The site on the bacterial bacteriocin-protection protein posed a problem of mixed chemistry: aromatic and aliphatic side chains lay among acidic and basic ones, across helices, strands and loops. A 64-residue minibinder had to fit this surface while paying the cost of displacing water from its polar groups. All structures and binding effects described here were computed, not measured.

Target sequence: MERHESDGYPIIPFASAEAFEDWLEKNHAHEPGLWLKFAKKGRGIPTITFEEALESSSCYGWVDSKMYRYDDDYYILRYQPRKKTSKWSPRNSDLAQRLIDEGRMRPAGQAQVDQAKADGRWSGTKG

Starting binder sequence: PSLREQVMAAETVEDFLDFIVYLKKAGASDAKLKEAMKIFAKLQGIDLKDLIDSYEAFDRYFNQ

The two are predicted to dock like this:
Amino acid sequence: MERHESDGYPIIPFASAEAFEDWLEKNHAHEPGLWLKFAKKGRGIPTITFEEALESSSCYGWVDSKMYRYDDDYYILRYQPRKKTSKWSPRNSDLAQRLIDEGRMRPAGQAQVDQAKADGRWSGTKG
Amino acid sequence: PSLREQVMAAETVEDFLDFIVYLKKAGASDAKLKEAMKIFAKLQGIDLKDLIDSYEAFDRYFNQ
């Protein structure tokens, strides 16, 4: 398994949101992070999209934290659990609420939303 | 708040990309968009060219 030199986290391409969510379900509670590989536009390489990864990671309380060029075909973003001290932007708060309304939010993601609300870190434009 | 302060408020790459989309919709010049990207690239410890290349990869996300 390929691992990033900076932190030893695995570098993984997923073909779909479902594949990434399956990994998160098994690993989100005990893995410190991963580097998600995204195919650049026009390469004809099927990978999860940035939008899909944003939604899938949010369901499990994970967020991106770093971006690097990987090569001519890929770029990578690091995903890891959201810090307890992080502020919830209005867009992130609205996304989380939409995922809750759609029944997609998982227990880990819901717990972070609940904690953010209790700590006054929730920044929802809609409450 | 200054442009630098607004960029520094982004906690994630998604936050920064949302800010860039906001600036584009508000009619910000190419020079202002490039300056925002330069600030963010420095904060992330990456080359501006790599950030611009990565932003182009996300372009379809924001143009839908």
């Amino acid at each position: 398994m390929e691992r990033h030199e900076s932190d030893g986290y695995p570098i993984i391409p997923f073909a779909s949101a479902e594949a990434f969510e399956d990994w998160l379900e098994k690993n989100h509670a005990h893995e410190p992070g991963l580097w998600l590989k995204f195919a650049k536009k026009g390469r004809g390489i099927p990978t999860i999209t940035f939008e899909e990864a944003l939604e899938s990671s949010s369901c499990y309380g994970w967020v991106d934290s770093k971006m690097y060029r990987y090569d001519d075909d890929y770029y990578i973003l690091r995903y890891q659990p959201r810090k307890k001290t992080s502020k919830w932007s209005p867009r992130n708060s609205d996304l989380a609420q939409r995922l809750i309304d759609e029944g997609r939010m998982r227990p880990a993601g819901q717990a972070q939303v609940d904690q953010a609300k209790a700590d006054g870190r929730w920044s929802g434009t809609k409450g | 708040p200054s442009l630098r302060e607004q960029v520094m408020a982004a906690e994630t790459v998604e936050d920064f990309l949302d800010f860039i989309v906001y600036l584009k919709k508000a009619g910000a010049s190419d020079a202002k968009l490039k300056e925002a990207m330069k600030i963010f690239a420095k904060l992330q410890g990456i080359d501006l060219k790599d950030l611009i290349d990565s932003y182009e990869a996300f372009d379809r996300y924001f143009n839908q």

Each design was made from the current lead, initially the starting binder, and compared with it. Mutations always refer to the binder.

S54L replaced a helix 4 serine that only grazed target M67 and Y75. When it was put into the binder, predicted affinity rose sharply. The leucine rested against target F50, M67 and Y75, probably burying nonpolar surface that the small, polar serine had left uncovered. This design became the current lead.

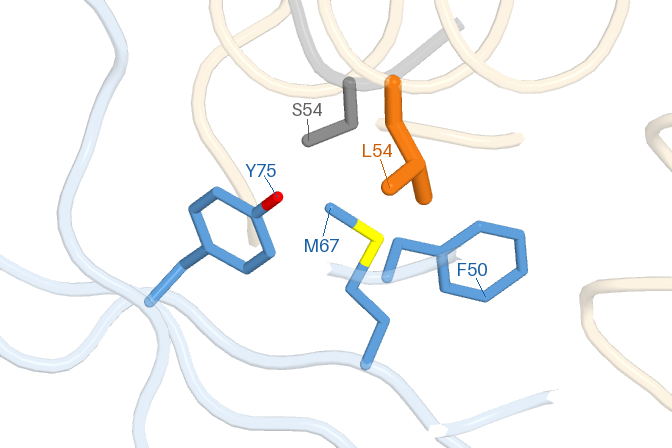
S54L beside target F50, M67 and Y75, with the old binder laid onto the new pose, the old side chain in gray, the new in orange and target residues in blue. Throughout, dashed lines are the polar contacts of just the one model drawn; the discussion ignores those that don't recur across predictions.

E14S shortened a helix 2 glutamate that touched target L54, formed a salt bridge with target R91 and made a backbone hydrogen bond with the like-charged target D64. Under this mutation, computed affinity barely moved, and the lead stood. Serine kept the backbone bond and added another hydrogen bond to D64. Relief of repulsion may have offset the lost salt bridge.

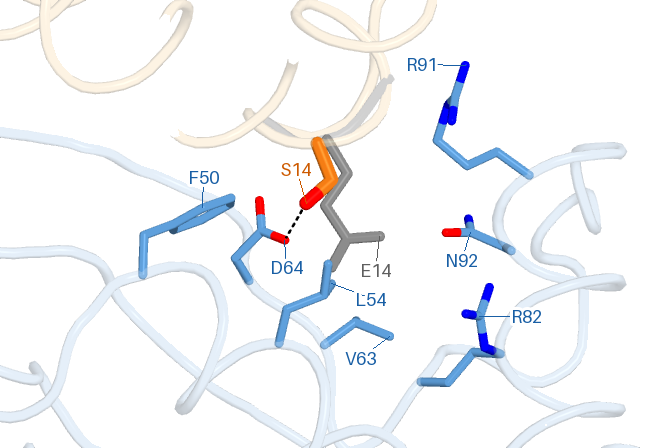
E14S amid target L54, D64, R91 and their neighbours.

I46M altered a loop residue lying against target M67 and Y68. The modelled interaction was essentially undisturbed, and isoleucine was retained. Methionine also reached target Y75, but the wider contact brought no evident benefit.

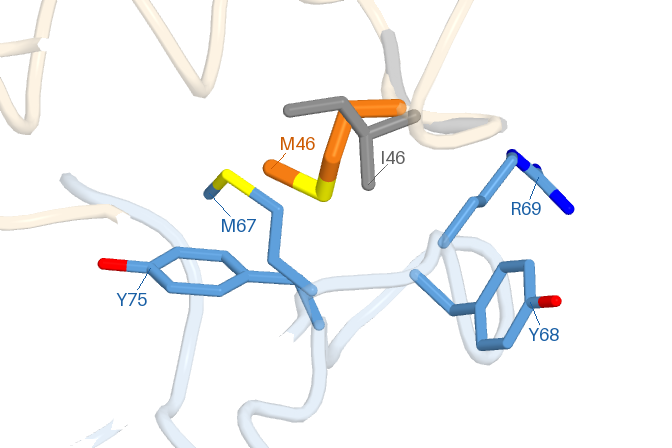
I46M with target M67, Y68, R69 and Y75.

D53E lengthened a helix 4 aspartate that touched target K41. It amounted to a predicted downgrade to binding and was dropped. Glutamate still touched K41, so the contacts did not explain the loss.

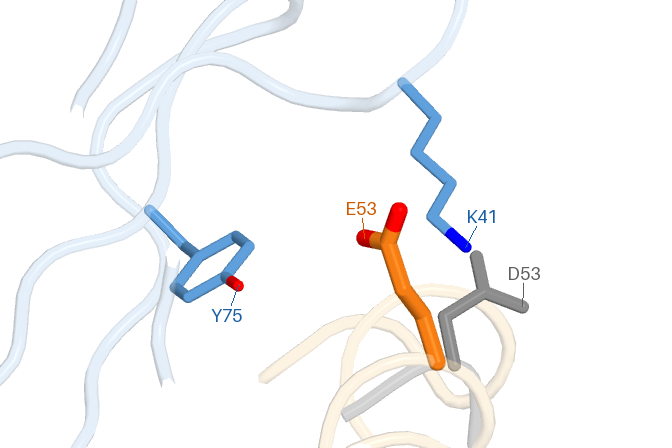
D53E near target K41 and Y75.

F58T removed a helix 4 ring that met target F50 and R91. With threonine in place, predicted affinity held, and the lead was unchanged. Threonine kept only the F50 contact, suggesting that the ring was dispensable in this background.

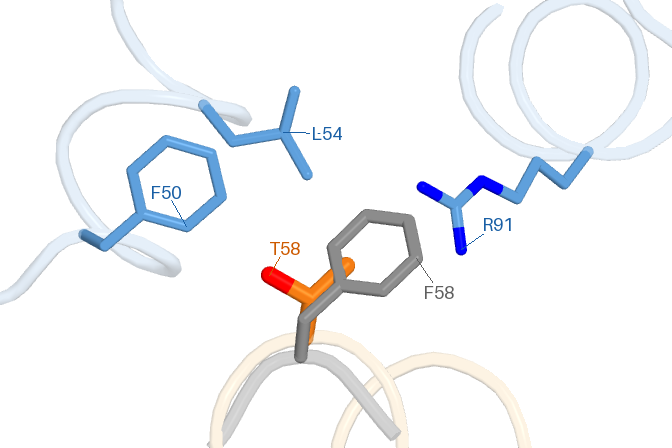
F58T facing target F50, L54 and R91.

E14L+G45Q changed the glutamate beside target L54, D64 and R91, together with a loop glycine whose backbone paired with that of target R69. Under these mutations, computed affinity stayed about level, and neither was kept. Leucine retained only the backbone bond to D64, while glutamine merely brushed R69. Opposing effects could have cancelled.

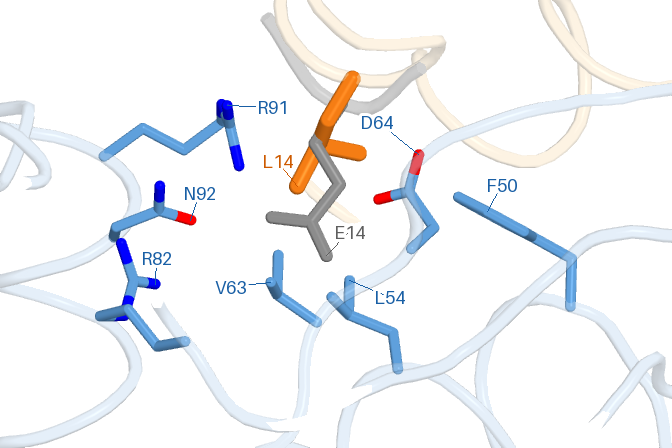
E14L with target residues including L54, D64 and R91.

E14T+Y22N replaced the same glutamate and a helix 2 tyrosine with no lasting target contact. Owing to the pair, the modelled interaction was reinforced, and both entered the current lead. Binder T14 hydrogen-bonded to target D64, while binder N22 hydrogen-bonded to target R91, which binder V21 now also touched. Exchanging a repulsive charge for neutral hydrogen-bonding groups plausibly helped, but neither mutation was isolated, and serine at 14 had made similar bonds without a gain.

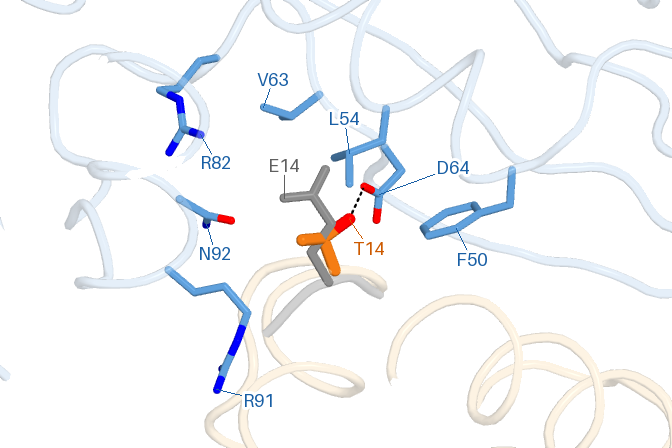
E14T among target L54, V63, D64, R91 and nearby residues.

L54I moved the branch point of the binder leucine, which in the current lead contacted target F50 and M67. It was a predicted upgrade to binding and was carried forward. Isoleucine lay against target F50 and Y75, and the backbone of binder V13 now paired with that of target D64. The β-branched shape may have seated the binder more snugly.

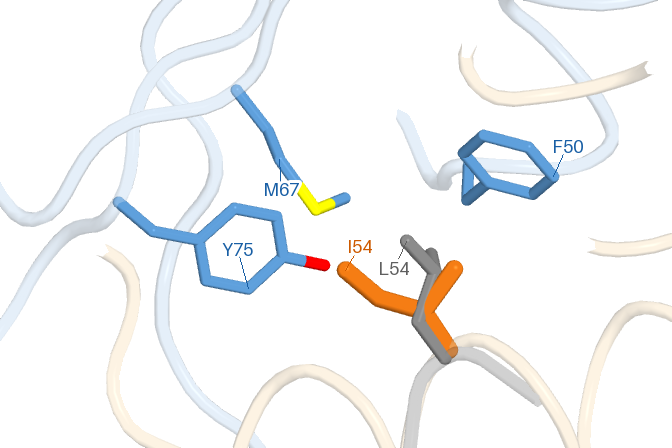
L54I against target F50, M67 and Y75.

L51V trimmed a helix 4 leucine resting on target M67. When valine was introduced, expected affinity held, and the lead remained. Valine lost steady contact, but binder I54 picked up M67, perhaps compensating.

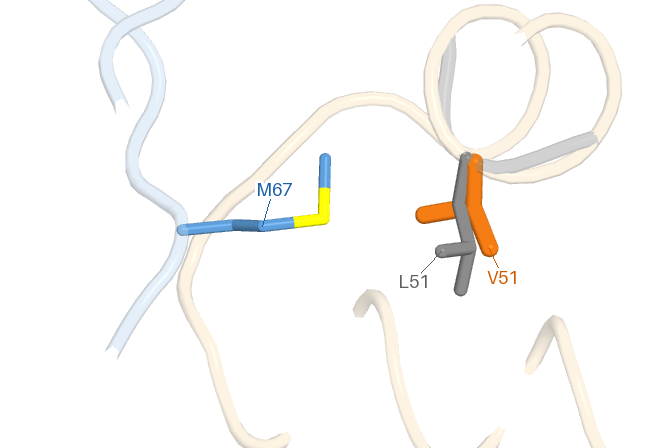
L51V beside target M67.

I20V+L51V combined that trim near target M67 with one at a helix 2 residue lacking stable target contact. Under the pair, predicted affinity hardly shifted, and neither was adopted. Binder V20 stayed off the target, while V51 this time reached M67, suggesting a marginal contact.

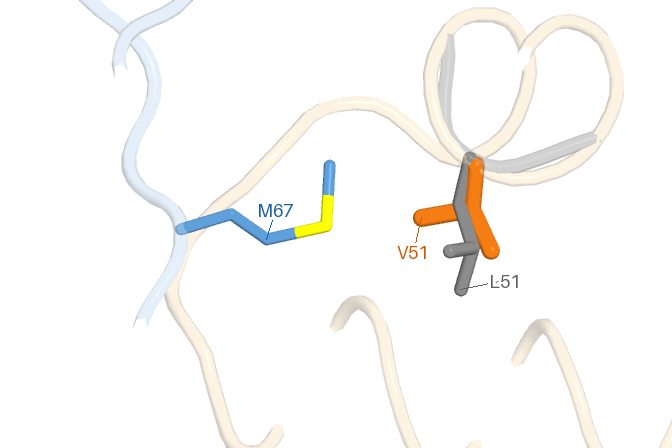
L51V, from the double mutation, beside target M67.

P1R changed the binder's first residue, which had no persistent contact with the target. The computed interaction was undisturbed, and proline stayed. Arginine likewise found no partner, consistent with its distance from the site.

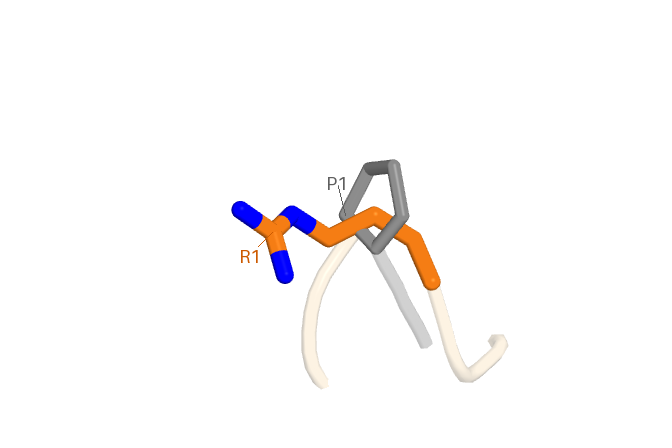
P1R, with no target residue close enough to be drawn.

D53A removed the carboxylate next to target K41. It was neutral for predicted binding and was not kept. Alanine made no steady contact, implying that the aspartate contributed little, even though lengthening it had been unfavorable.

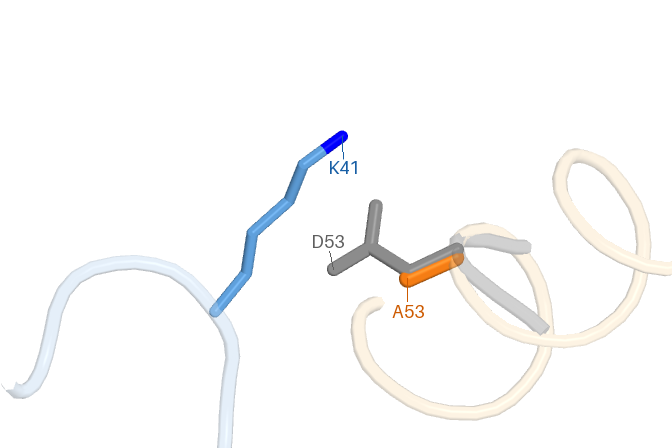
D53A near target K41.

Q44E placed a charge on a helix 3 residue that made backbone-mediated hydrogen bonds with target K66 and M67 and leaned on the latter. When glutamate was put in, modelled affinity held, leaving the lead in place. It preserved the bond to the M67 backbone and formed a salt bridge with K66, whose value may have been spent on desolvating the charges.

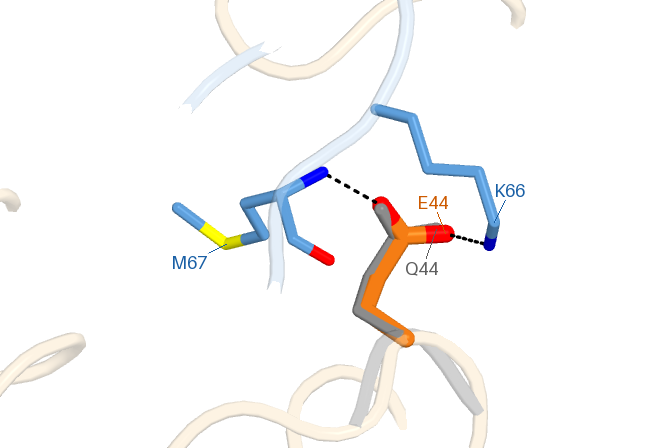
Q44E with target K66 and M67.

E11T+Q44W changed that glutamine and a loop glutamate that skimmed target S65, S86 and K87. Under these mutations, predicted affinity moved downward, and the design was set aside. Threonine only brushed S65; tryptophan covered target S65, K66 and M67 without the glutamine's hydrogen bonds. Their loss was a plausible cause, although E11T could not be excluded.

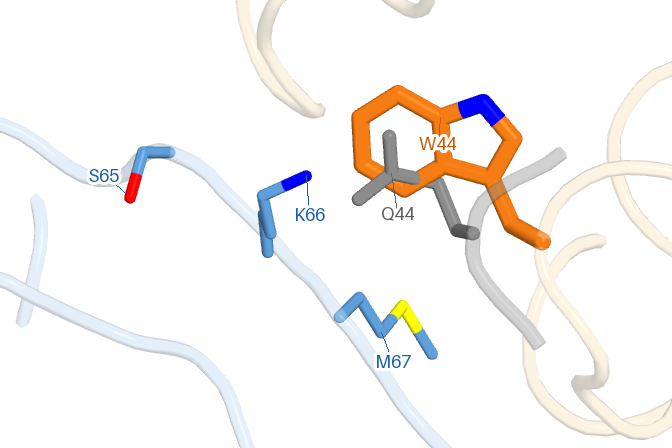
Q44W alongside target S65, K66 and M67.

L17K substituted lysine for a helix 2 leucine in contact with target F50. Because of this mutation, the computed interaction was severely undermined, and leucine was retained. Lysine still lay against F50, probably forcing a charge into nonpolar surroundings. Elsewhere, binder G45 lost its backbone pairing with target R69.

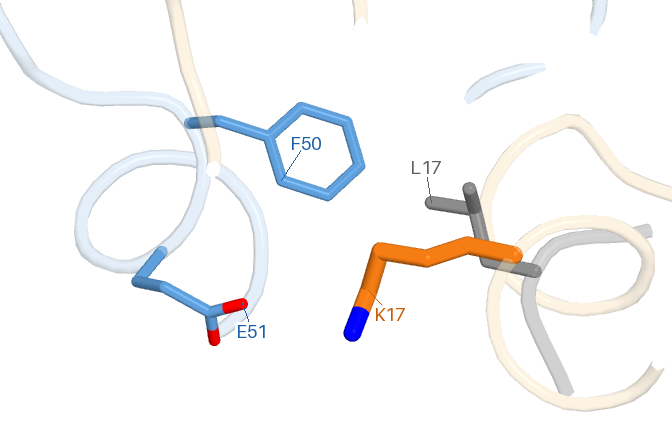
L17K next to target F50 and E51.

Q44Y+F58W enlarged both the glutamine bonded to target K66 and M67 and the phenylalanine touching target F50, L54 and R91. The pair represented a predicted downgrade and was discarded. Tryptophan kept the phenylalanine's partners, whereas tyrosine traded the hydrogen bonds for contact with target Y68. Either lost bonding or added bulk could have been responsible.

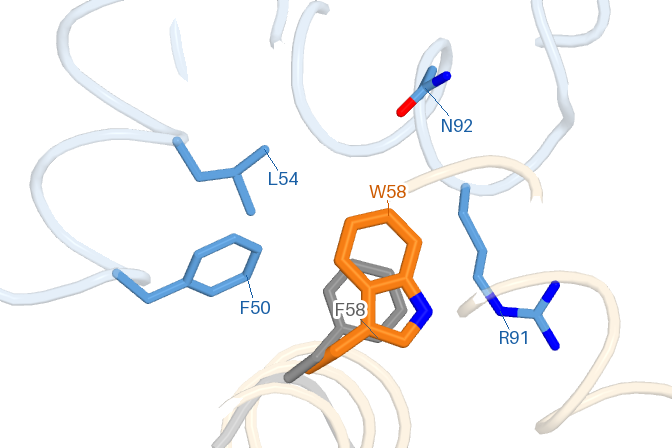
F58W with target F50, L54, R91 and N92.

Q44A+D47T truncated the same glutamine and replaced a loop aspartate salt-bridged to target K40 and R69. When both were introduced, expected affinity fell, and neither was kept. Alanine touched target M67 and paired with the R69 backbone but lacked the glutamine's bonds, while threonine had no lasting contact. Polar losses at either position may have accounted for the decline.

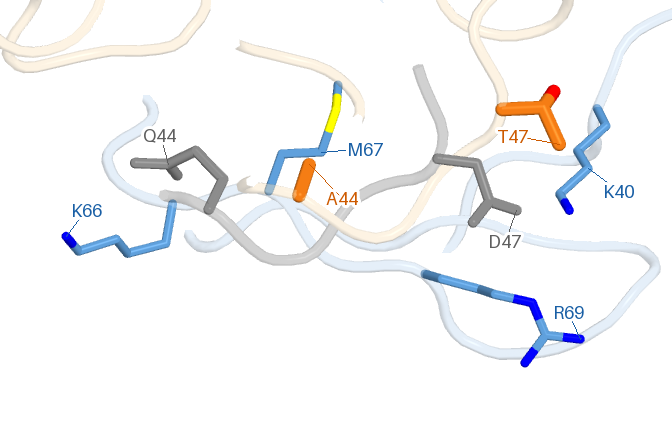
Q44A+D47T with target K40, K66, M67 and R69.

I46M was tested again, now in a lead whose isoleucine touched target M67, Y68 and Y75. Under this mutation, predicted affinity did not appreciably move, and isoleucine stayed. Methionine met the same residues, suggesting that either hydrophobic side chain sufficed.

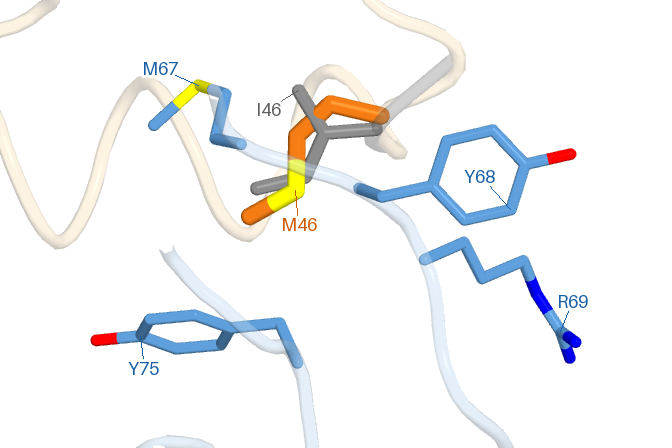
I46M in the later lead, with target M67, Y68, R69 and Y75.

The best design overall carried E14T+Y22N+S54I relative to the start. It was predicted to bind far better than the starting binder, and its interface was modelled with confidence.

Final binder sequence: PSLREQVMAAETVTDFLDFIVNLKKAGASDAKLKEAMKIFAKLQGIDLKDLIDIYEAFDRYFNQ

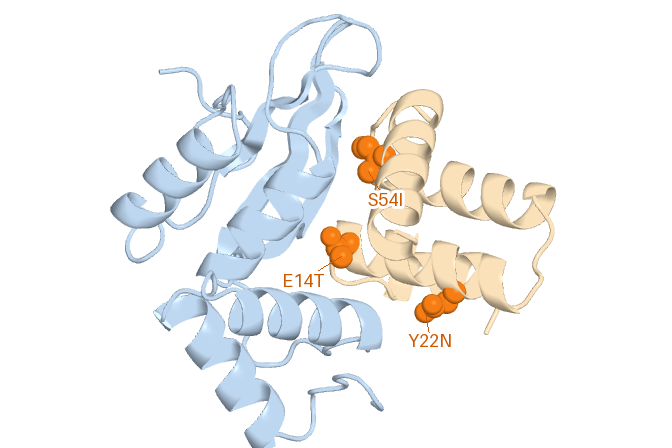
The final complex, with the target in pale blue, the binder in pale orange and side chains differing from the start as orange spheres.

The predictions favored, above all, hydrophobic cover for target F50, M67 and Y75. Binder position 54 called for a branched aliphatic side chain, with isoleucine ahead of leucine and leucine far ahead of serine. Position 17 strongly preferred leucine to lysine, and position 46 accepted isoleucine or methionine. Around this core, the models favored binder T14 and N22, taken together, as neutral hydrogen-bonding partners for target D64 and R91. They also supported glutamine or glutamate at 44, bonded to the backbone of target M67, and aspartate at 47, facing target K40 and R69, although the losses at these positions came only from paired mutations.

The changes to avoid were a charge at binder position 17, glutamate at 53 and, less certainly, an aromatic residue or alanine at 44. Smaller side chains at 20, 51, 53 and 58 were tolerated without predicted gain, and an added contact or salt bridge did not by itself ensure stronger computed binding.